Engineer: The target is a RimJ/RimL family protein N-acetyltransferase from Actinomycetes.

Target sequence: MQPEPVNLIGNQIELVPLTEAHLPDLTKMARHDEIWTYLDEATPQTEPEVAALITEALEEQDQGVRLPFAIIDRDNGQAIGTMSYIDIQRAHRGIELGWAWISPDYWQRGIAREAAYLLMRHAFEALGAIRVAFKTDARNVRSQRTIEGLGATQEGTFRNHRILRDGYRRSSIYYSVIDDEWPAVRTALEAKLRPRMV

Starting minibinder: GKTLEELEEEWDRYEDRKRAMKPVFIQAIREYTADPGDPELAQRAKEVAAEYRAIYREYMSAMKAFKDAFEAANQ

Co-folded model of the target and the binder:
């Protein structure tokens, strides 16, 4: 299993490899505290702070541990968020979807569902993954509902899993979709995708 | 080789360095973008960016070393 940079074209969005060219759009889109509430990062207030996040993601990509995508709104070409393959288990054909955020102005439009659909489809059908995993903070009800709505199965909760920078003892909930489930999950997701009206 | 405790301590030390260096990197970029015609600010931004990437790379290497050893010990 060998994840490599690729463009994935959807109905509302396109996923493209994250680059520094996305900095202006992502700076504007990232400046909402609600995005960062359950991530172990402070809300970036300025362009240099977002540049640091992109630099980190690109260094992780260079080391083969992350494949970051920008989420592009196909109607206006703006980068409106990001999602990554992380925890890439090449020998075990497992991938996690993580570092996922979308500007709140774009929430409740099915964009997170479509982004996850595109990444799962690519993982299972092109990369030969047998497992796609998700992890979220036990307090993050919106993320949990999104993951459950994808058709993922809850695997468990790692209680007091991490100590965050503010001292909070974070519990993490783990979910997955496995290869045997993907055909049914794909069919259910495709029925929910918004058609492109062009 | 190194014990799991030694590997975890090394990972923690690089994490501390990474966290300490990140605001230095952000500040150097901020100063450069505020006065992009200043060659000393441009050179400092370049040097600090290279240092931050190197520390970040070492942090990831230390994390991988710990995780690989932890998985091997628990197989």
């Amino acid at each position: 299993m060998q994840p490599e940079p690729v463009n994935l074209i959807g109905n509302q969005i396109e996923l493209v490899p994250l680059t520094e060219a996305h900095l202006p759009d992502l700076t504007k889109m990232a400046r909402h505290d609600e995005i960062w509430t359950y991530l172990d990062e402070a809300t970036p207030q300025t362009e240099p702070e977002v540049a640091a996040l992109i630099t980190e993601a690109l260094e992780e990509q260079d080391q083969g541990v992350r494949l970051p995508f920008a989420i592009i709104d196909r109607d206006n070409g703006q980068a409106i968020g990001t999602m990554s393959y992380i925890d890439i288990q090449r020998a075990h054909r497992g991938i996690e979807l993580g570092w996922a955020w979308i500007s709140p102005d774009y929430w409740q439009r099915g964009i997170a569902r479509e982004a996850a659909y595109l990444l799962m489809r690519h993982a299972f059908e092109a990369l030969g993954a047998i497992r796609v995993a998700f992890k979220t903070d036990a307090r993050n009800v919106r993320s949990q509902r999104t993951i459950e709505g994808l058709g993922a199965t809850q695997e468990g909760t790692f209680r007091n899993h991490r100590i965050l920078r503010d001292g909070y003892r974070r519990s993490s909930i783990y979910y997955s979709v496995i290869d045997d489930e993907w055909p049914a999950v794909r069919t259910a997701l495709e029925a929910k995708l918004r058609p492109r009206m062009v | 080789g190194k014990t799991l405790e030694e590997l975890e301590e090394e990972w923690d030390r690089y994490e501390d360095r990474k966290r300490a260096m990140k605001p230095v990197f952000i500040q150097a970029i901020r100063e450069y973008t505020a006065d992009p015609g200043d060659p000393e600010l441009a050179q400092r931004a370049k040097e600090v960016a290279a240092e931050y990437r190197a520390i970040y790379r070492e942090y990831m290497s230390a994390m991988k070393a710990f995780k690989d050893a932890f998985e091997a010990a628990n197989q």

Analyst: All structures and outcomes here are computed rather than measured, so real binding may differ.

Engineer: What would you expect from p.Tyr56Phe in the binder?

Analyst: Expect weaker binding, likely. Binder Tyr56, on helix 2, lies against target Glu56, Glu59 and Glu60 and hydrogen-bonds to Glu60. Phenylalanine keeps the ring without the hydroxyl, and the mutant has no reliable pose, suggesting that the bond matters. The start remains the incumbent.

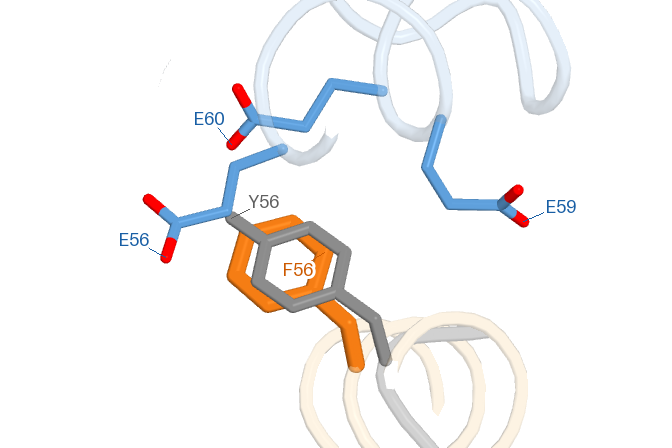
Binder edit p.Tyr56Phe, with the old side chain gray, the new one orange, and target Glu56, Glu59 and Glu60 blue. In every panel, a dashed line is a polar contact in that particular model; the text goes by what most predictions agree on, which may be fewer bonds.

Engineer: How's binding affected by p.Trp11Tyr, p.Arg30Tyr and p.Tyr56Lys together?

Analyst: Very negatively, by prediction. On binder helix 1, Trp11 has no stable contact, and Arg30 only grazes target Thr46, Pro48 and Glu49. Lysine might seem suited to the glutamates around binder position 56, but the mutant cannot be placed confidently. Losing that tyrosine is a plausible cause, though not an isolated one.

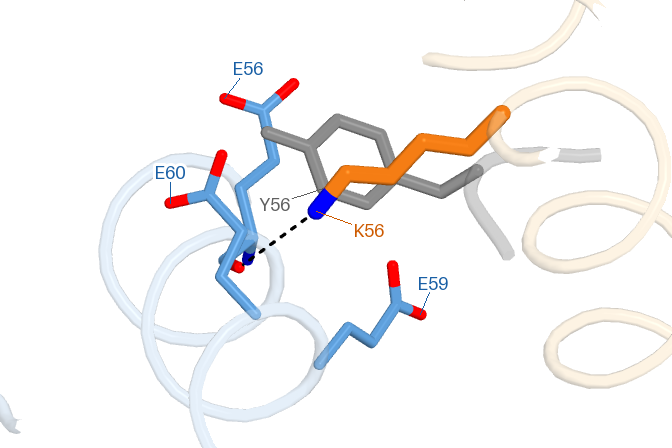
Binder edit p.Tyr56Lys with target Glu56, Glu59 and Glu60.

Engineer: What's the binding outcome of p.Ile26Phe, p.Tyr56His and p.Met60Tyr?

Analyst: A large predicted reduction. Binder Ile26 rests on target Pro48, Glu49 and Ala52, and binder Met60 on target Glu59, Glu60 and Gln63. Aromatic replacements may crowd these sites while histidine shortens the reach of binder position 56, but there is no dependable pose to check.

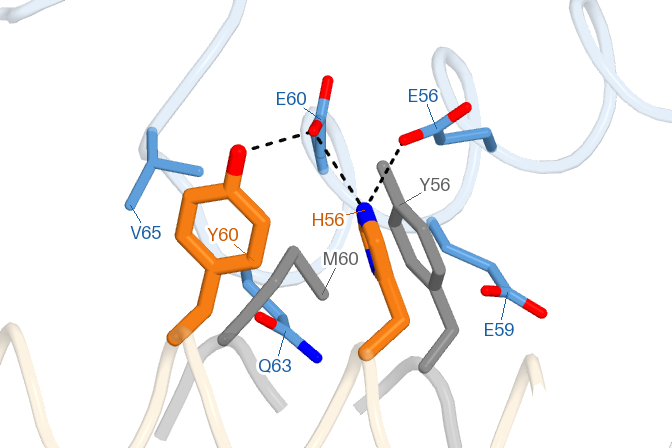
Binder edits p.Met60Tyr and p.Tyr56His with target Glu56, Glu59, Glu60, Gln63 and Val65.

Engineer: Is the mutant with p.Phe25Tyr and p.Arg53Gly worse at binding than the incumbent?

Analyst: Yes, it is predicted to be far worse. Binder Phe25 touches target Ala52, and binder Arg53 touches target Thr55; the mutant's placement is uncertain. Burying a hydroxyl could be costly, and glycine could loosen helix 2, but the effects cannot be separated.

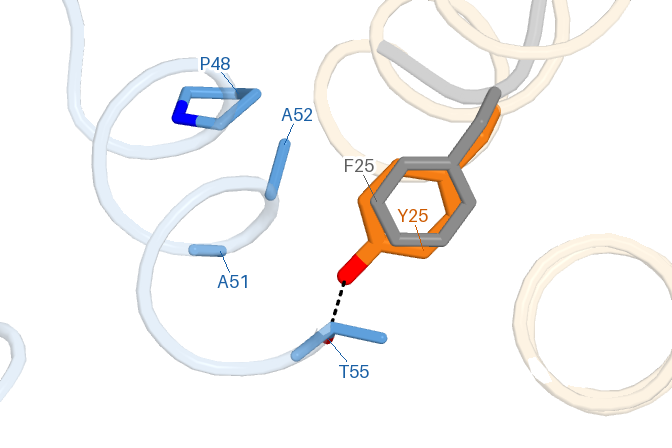
Binder edit p.Phe25Tyr with target Pro48, Ala51, Ala52 and Thr55.

Engineer: What would you expect from p.Phe25Ile alone?

Analyst: Expect weaker binding, likely. No convincing pose remains. Isoleucine is still hydrophobic, but its shorter, beta-branched shape may cover target Ala52 less well than the ring does.

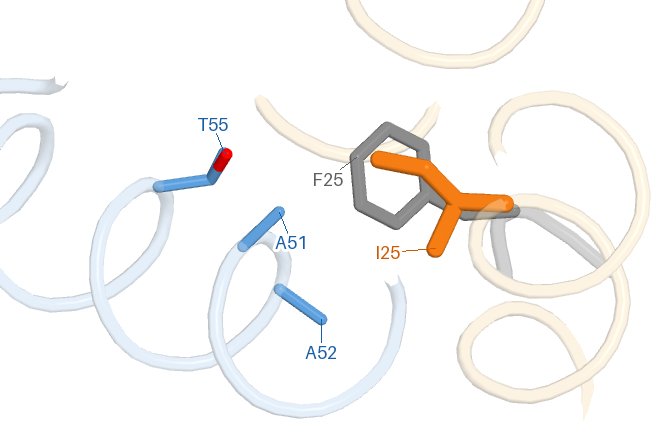
Binder edit p.Phe25Ile with target Ala51, Ala52 and Thr55.

Engineer: How's binding affected by p.Lys22Gln, p.Tyr56His and p.Arg57Gln?

Analyst: Negatively, by a wide predicted margin. Binder Lys22 forms salt bridges with target Glu41 and Glu56, and binder Arg57 with target Glu59. The mutant lacks a trustworthy pose, perhaps because it gives up two positive charges and the tyrosine, all facing an acidic surface.

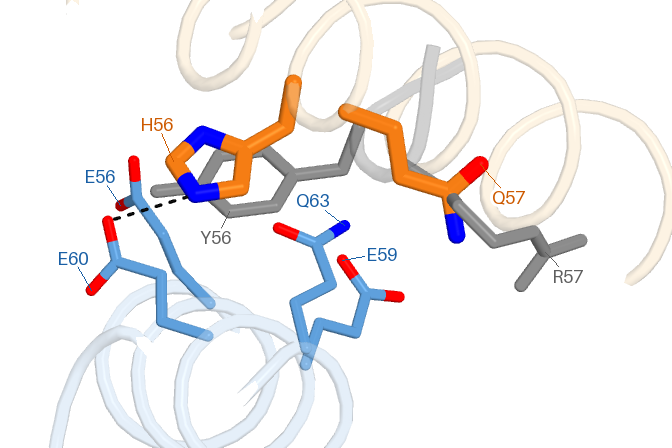
Binder edits p.Tyr56His and p.Arg57Gln with target Glu56, Glu59, Glu60 and Gln63.

Engineer: What's the binding outcome of p.Tyr56Asn?

Analyst: A large computed reduction, with no settled placement. Asparagine can donate hydrogen bonds, but is probably too short to reach target Glu60 or cover the neighbouring glutamates. Since phenylalanine costs less, both ring and hydroxyl appear useful.

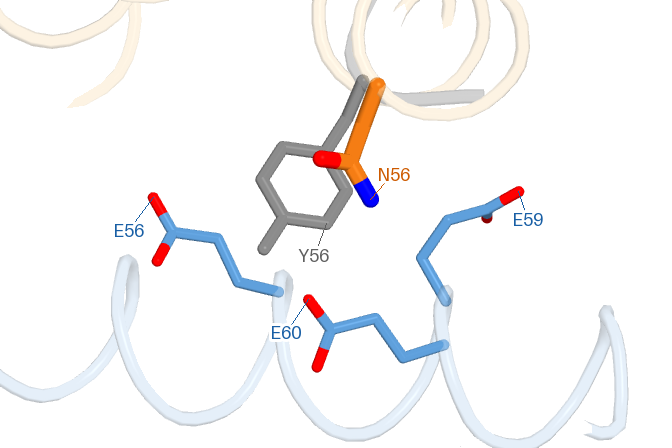
Binder edit p.Tyr56Asn with target Glu56, Glu59 and Glu60.

Engineer: Is the p.Tyr52Asn mutant worse at binding than the incumbent?

Analyst: Yes, much worse in the prediction. Binder Tyr52, on helix 2, leans on target Glu56 and hydrogen-bonds to it. Asparagine presumably falls short of doing either, though the mutant's pose is too uncertain to tell.

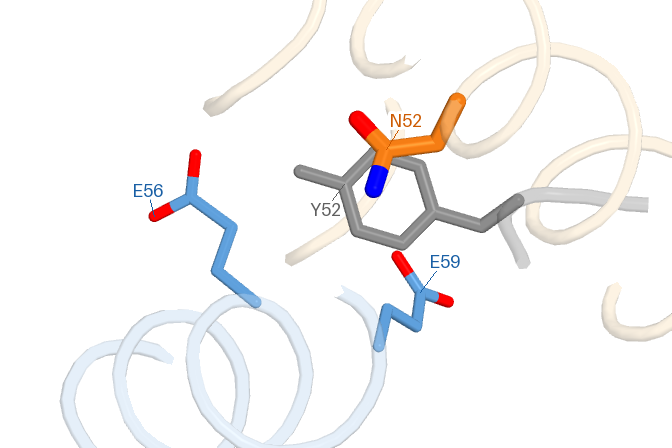
Binder edit p.Tyr52Asn with target Glu56 and Glu59.

Engineer: What would you expect if p.Ile29Tyr were applied?

Analyst: Expect stronger binding, probably. Binder Ile29, on helix 1, meets only target Pro48, whereas tyrosine also reaches target Leu23 and Ala51. The larger side chain seems to cover this nonpolar patch better. Binder Arg53 also gains contact with target Glu59 and a hydrogen bond to the backbone of target Leu58. This mutant becomes the incumbent.

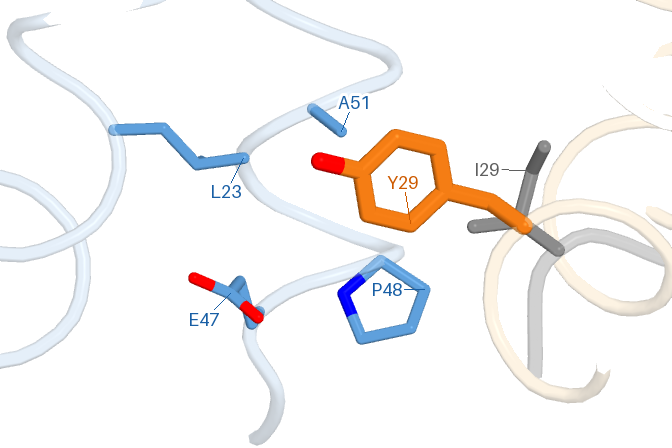
Binder edit p.Ile29Tyr with target Leu23, Glu47, Pro48 and Ala51.

Engineer: How's binding affected by p.Arg53Phe?

Analyst: Negatively, as modelled. Here binder Arg53 has that backbone bond plus salt bridges to target Glu59 and Asp62. Phenylalanine lies against target Thr55, Glu56 and Glu59 but cannot make those polar links. Binder Phe25 also loses target Ala51, and binder Tyr29 loses target Leu23. A new salt bridge from binder Arg19 to target Asp40 apparently fails to compensate, and the edit is dropped.

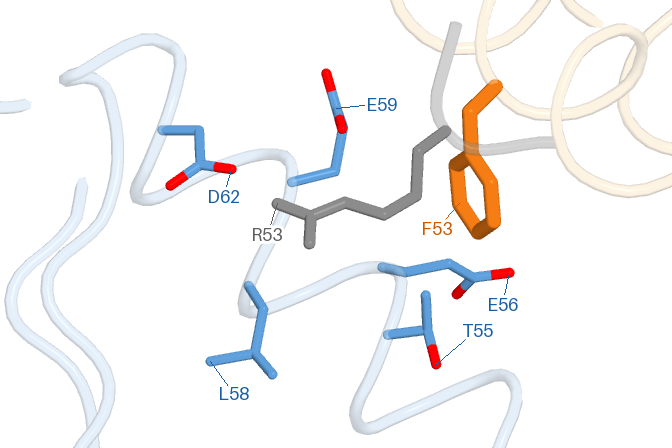
Binder edit p.Arg53Phe with target Thr55, Glu56, Leu58, Glu59 and Asp62.

Engineer: What's the binding outcome of p.Ala45Gln?

Analyst: A predicted improvement, so it joins the incumbent. Neither residue at this helix 2 position touches the target consistently, and binder Arg53 loses its bond to target Leu58. The contacts don't explain the gain.

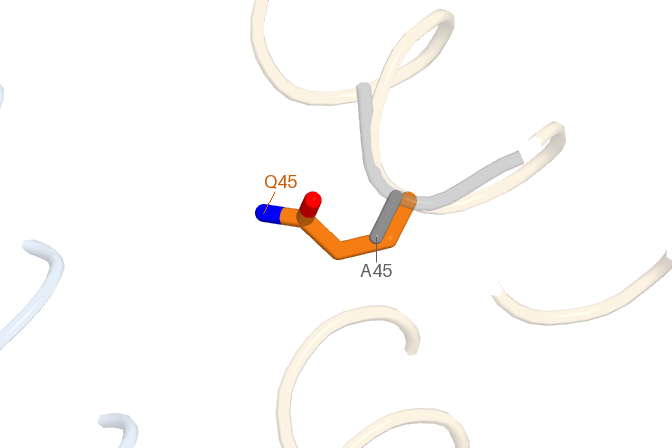
Binder edit p.Ala45Gln, with no target residue near enough to draw.

Engineer: Is the p.Tyr29Val mutant worse at binding than the incumbent?

Analyst: Yes, it is expected to be worse. Valine keeps target Pro48 but loses target Leu23 and Ala51, although binder Phe25 picks up target Thr55. Like isoleucine, it seems too small to span the patch, so tyrosine stays.

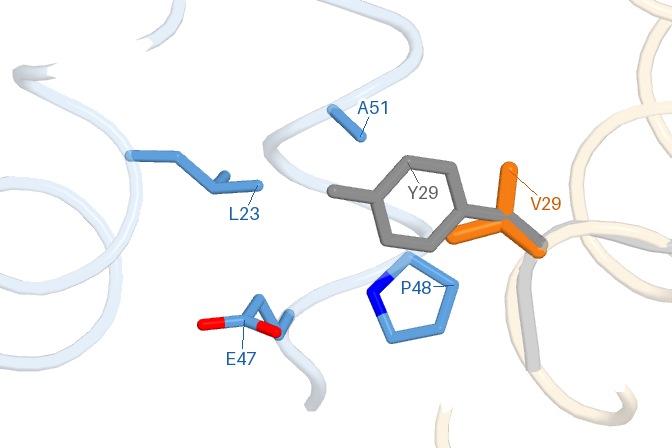
Binder edit p.Tyr29Val with target Leu23, Glu47, Pro48 and Ala51.

Engineer: What would you expect from p.Met60Leu with p.Lys64Val?

Analyst: Expect stronger binding, probably. In the incumbent, binder Met60 touches target Glu60 and Gln63; leucine adds target Glu59 and Val65. Further along helix 2, binder Val64 brushes target Val65, where lysine has no lasting contact. A better hydrophobic fit may outweigh binder Tyr29 losing target Leu23. Both edits are carried forward, and neither can take sole credit.

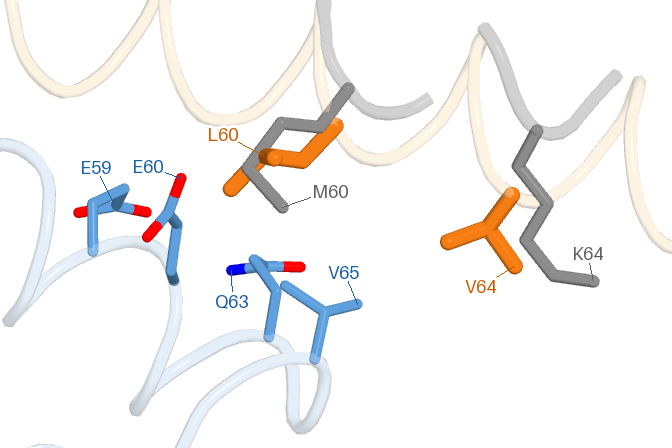
Binder edits p.Met60Leu and p.Lys64Val with target Glu59, Glu60, Gln63 and Val65.

Engineer: How's binding affected by p.Arg53Phe on this incumbent?

Analyst: Very negatively, by prediction. Arginine lies along target Thr55 and Glu59, while phenylalanine meets target Thr55 and Glu56. Binder Met63 gains target Val65, but binder Lys22, Phe25 and Ile26 lose target Ala52, Ala51 and Pro48 respectively. In this setting the ring may disturb how helix 1 sits. The incumbent stands.

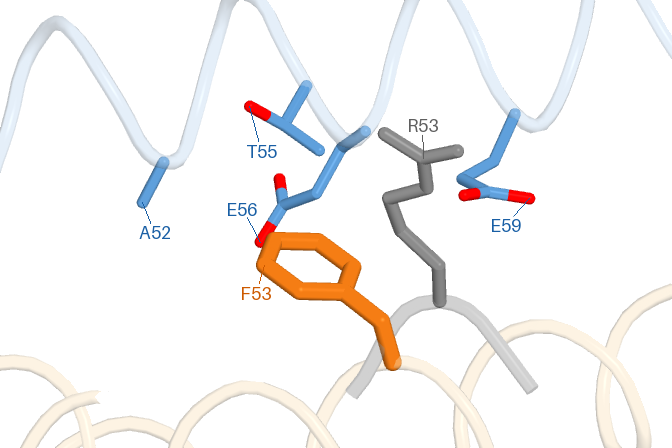
Binder edit p.Arg53Phe with target Ala52, Thr55, Glu56 and Glu59.

Engineer: What's the binding outcome of p.Tyr14Gln, p.Phe25Leu and p.Arg53Phe together?

Analyst: A predicted improvement, and all three enter the incumbent. The pose shifts, with binder Phe53 resting on target Ala52, Thr55 and Glu56. Binder Leu25 only skims target Ala52, where the old ring covers target Ala51 and Ala52. Binder position 14 has no regular contact either way.

Elsewhere, binder Tyr29 gains target Glu49, and binder Arg30 reaches target Gln45 and hydrogen-bonds to the backbone of target Thr43. Binder Lys22 and Ile26 leave target Ala52, and the latter also leaves target Pro48. Since p.Arg53Phe alone is unfavourable, the smaller leucine may make room for it, but no mutant isolates that pair.

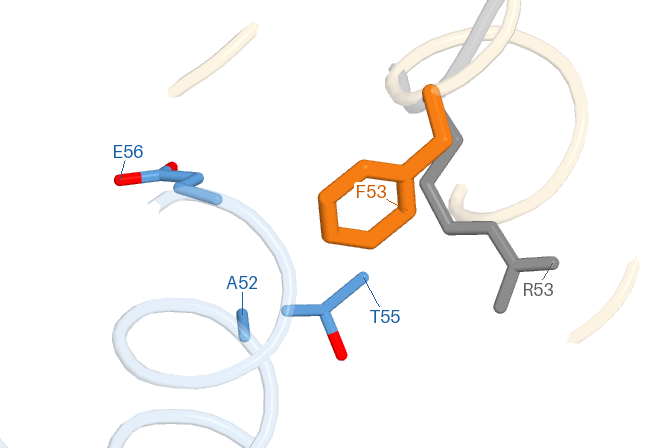
Binder edit p.Arg53Phe with target Ala52, Thr55 and Glu56, the old binder overlaid on the new pose.

Engineer: Is the p.Gln75Tyr mutant worse at binding than the incumbent?

Analyst: No, it is predicted to be about equivalent. This loop position at the binder's C-terminus makes no persistent target contact with either side chain. The edit is not kept.

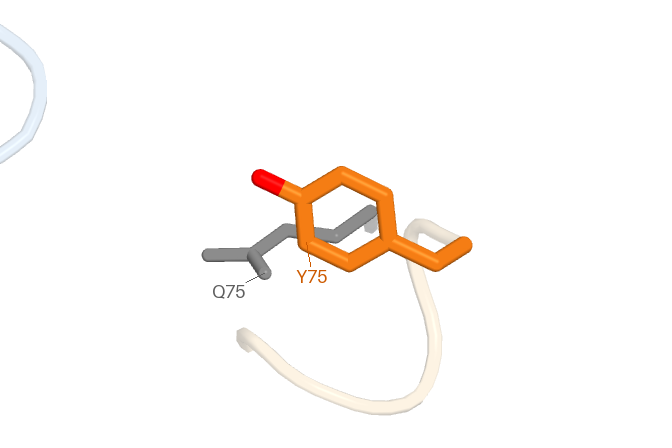
Binder edit p.Gln75Tyr, with the old binder overlaid on the new pose and no target residue near enough to draw.

Engineer: What would you expect from p.Tyr52Asn on this incumbent?

Analyst: Expect weaker binding, likely. Asparagine loses the tyrosine's packing and hydrogen bond with target Glu56, and binder Phe53 loses that glutamate too, although binder Lys22 gains target Arg165. Short reach again seems the cause, and tyrosine stays.

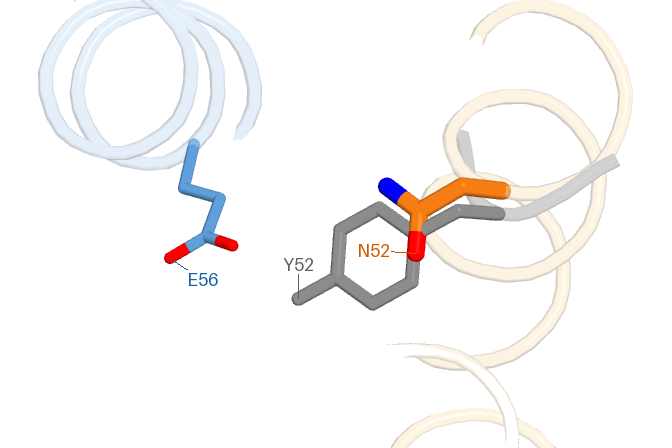
Binder edit p.Tyr52Asn with target Glu56.

Engineer: Which design ranks best overall?

Analyst: The one carrying p.Tyr14Gln, p.Phe25Leu, p.Ile29Tyr, p.Ala45Gln, p.Arg53Phe, p.Met60Leu and p.Lys64Val. It is predicted to bind far better than the start, with a confidently modelled interface.

Its sequence: GKTLEELEEEWDRQEDRKRAMKPVLIQAYREYTADPGDPELAQRQKEVAAEYFAIYREYLSAMVAFKDAFEAANQ

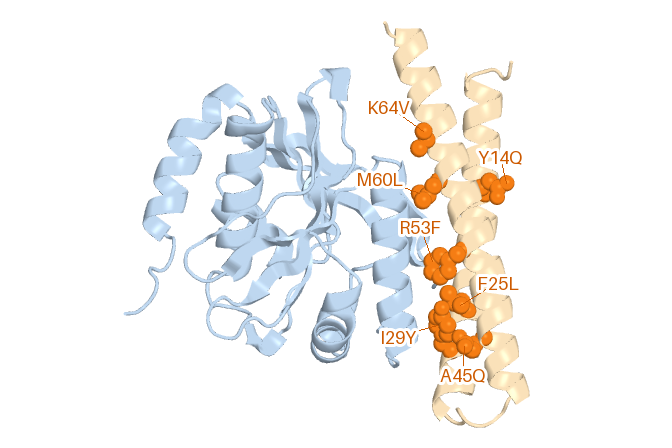
The final complex, with the target pale blue, the binder pale orange, and side chains that differ from the start as orange spheres.

Engineer: What does this target want from a binder?

Analyst: The predictions favor two helices laid against the target's glutamate-rich helix, with binder Tyr52 and Tyr56 offering rings for packing and hydroxyls for target Glu56 and Glu60. Positive side chains surround them: binder Arg19 pairs with target Asp40, binder Lys22 with target Glu41 and Glu56, binder Arg30 with target Glu49, and binder Arg57 with target Glu59.

At one end, they favor a large aromatic at binder position 29, over target Pro48. At the other, they favor nonpolar side chains, binder Leu60, Met63 and Val64, near target Gln63 and Val65.

They argue against replacing either central tyrosine, shrinking binder position 29, or putting isoleucine at binder position 25. Binder Phe53 is favored only alongside Leu25 and Gln14, so avoid pairing it with Phe25, and judge positions that share a target patch together.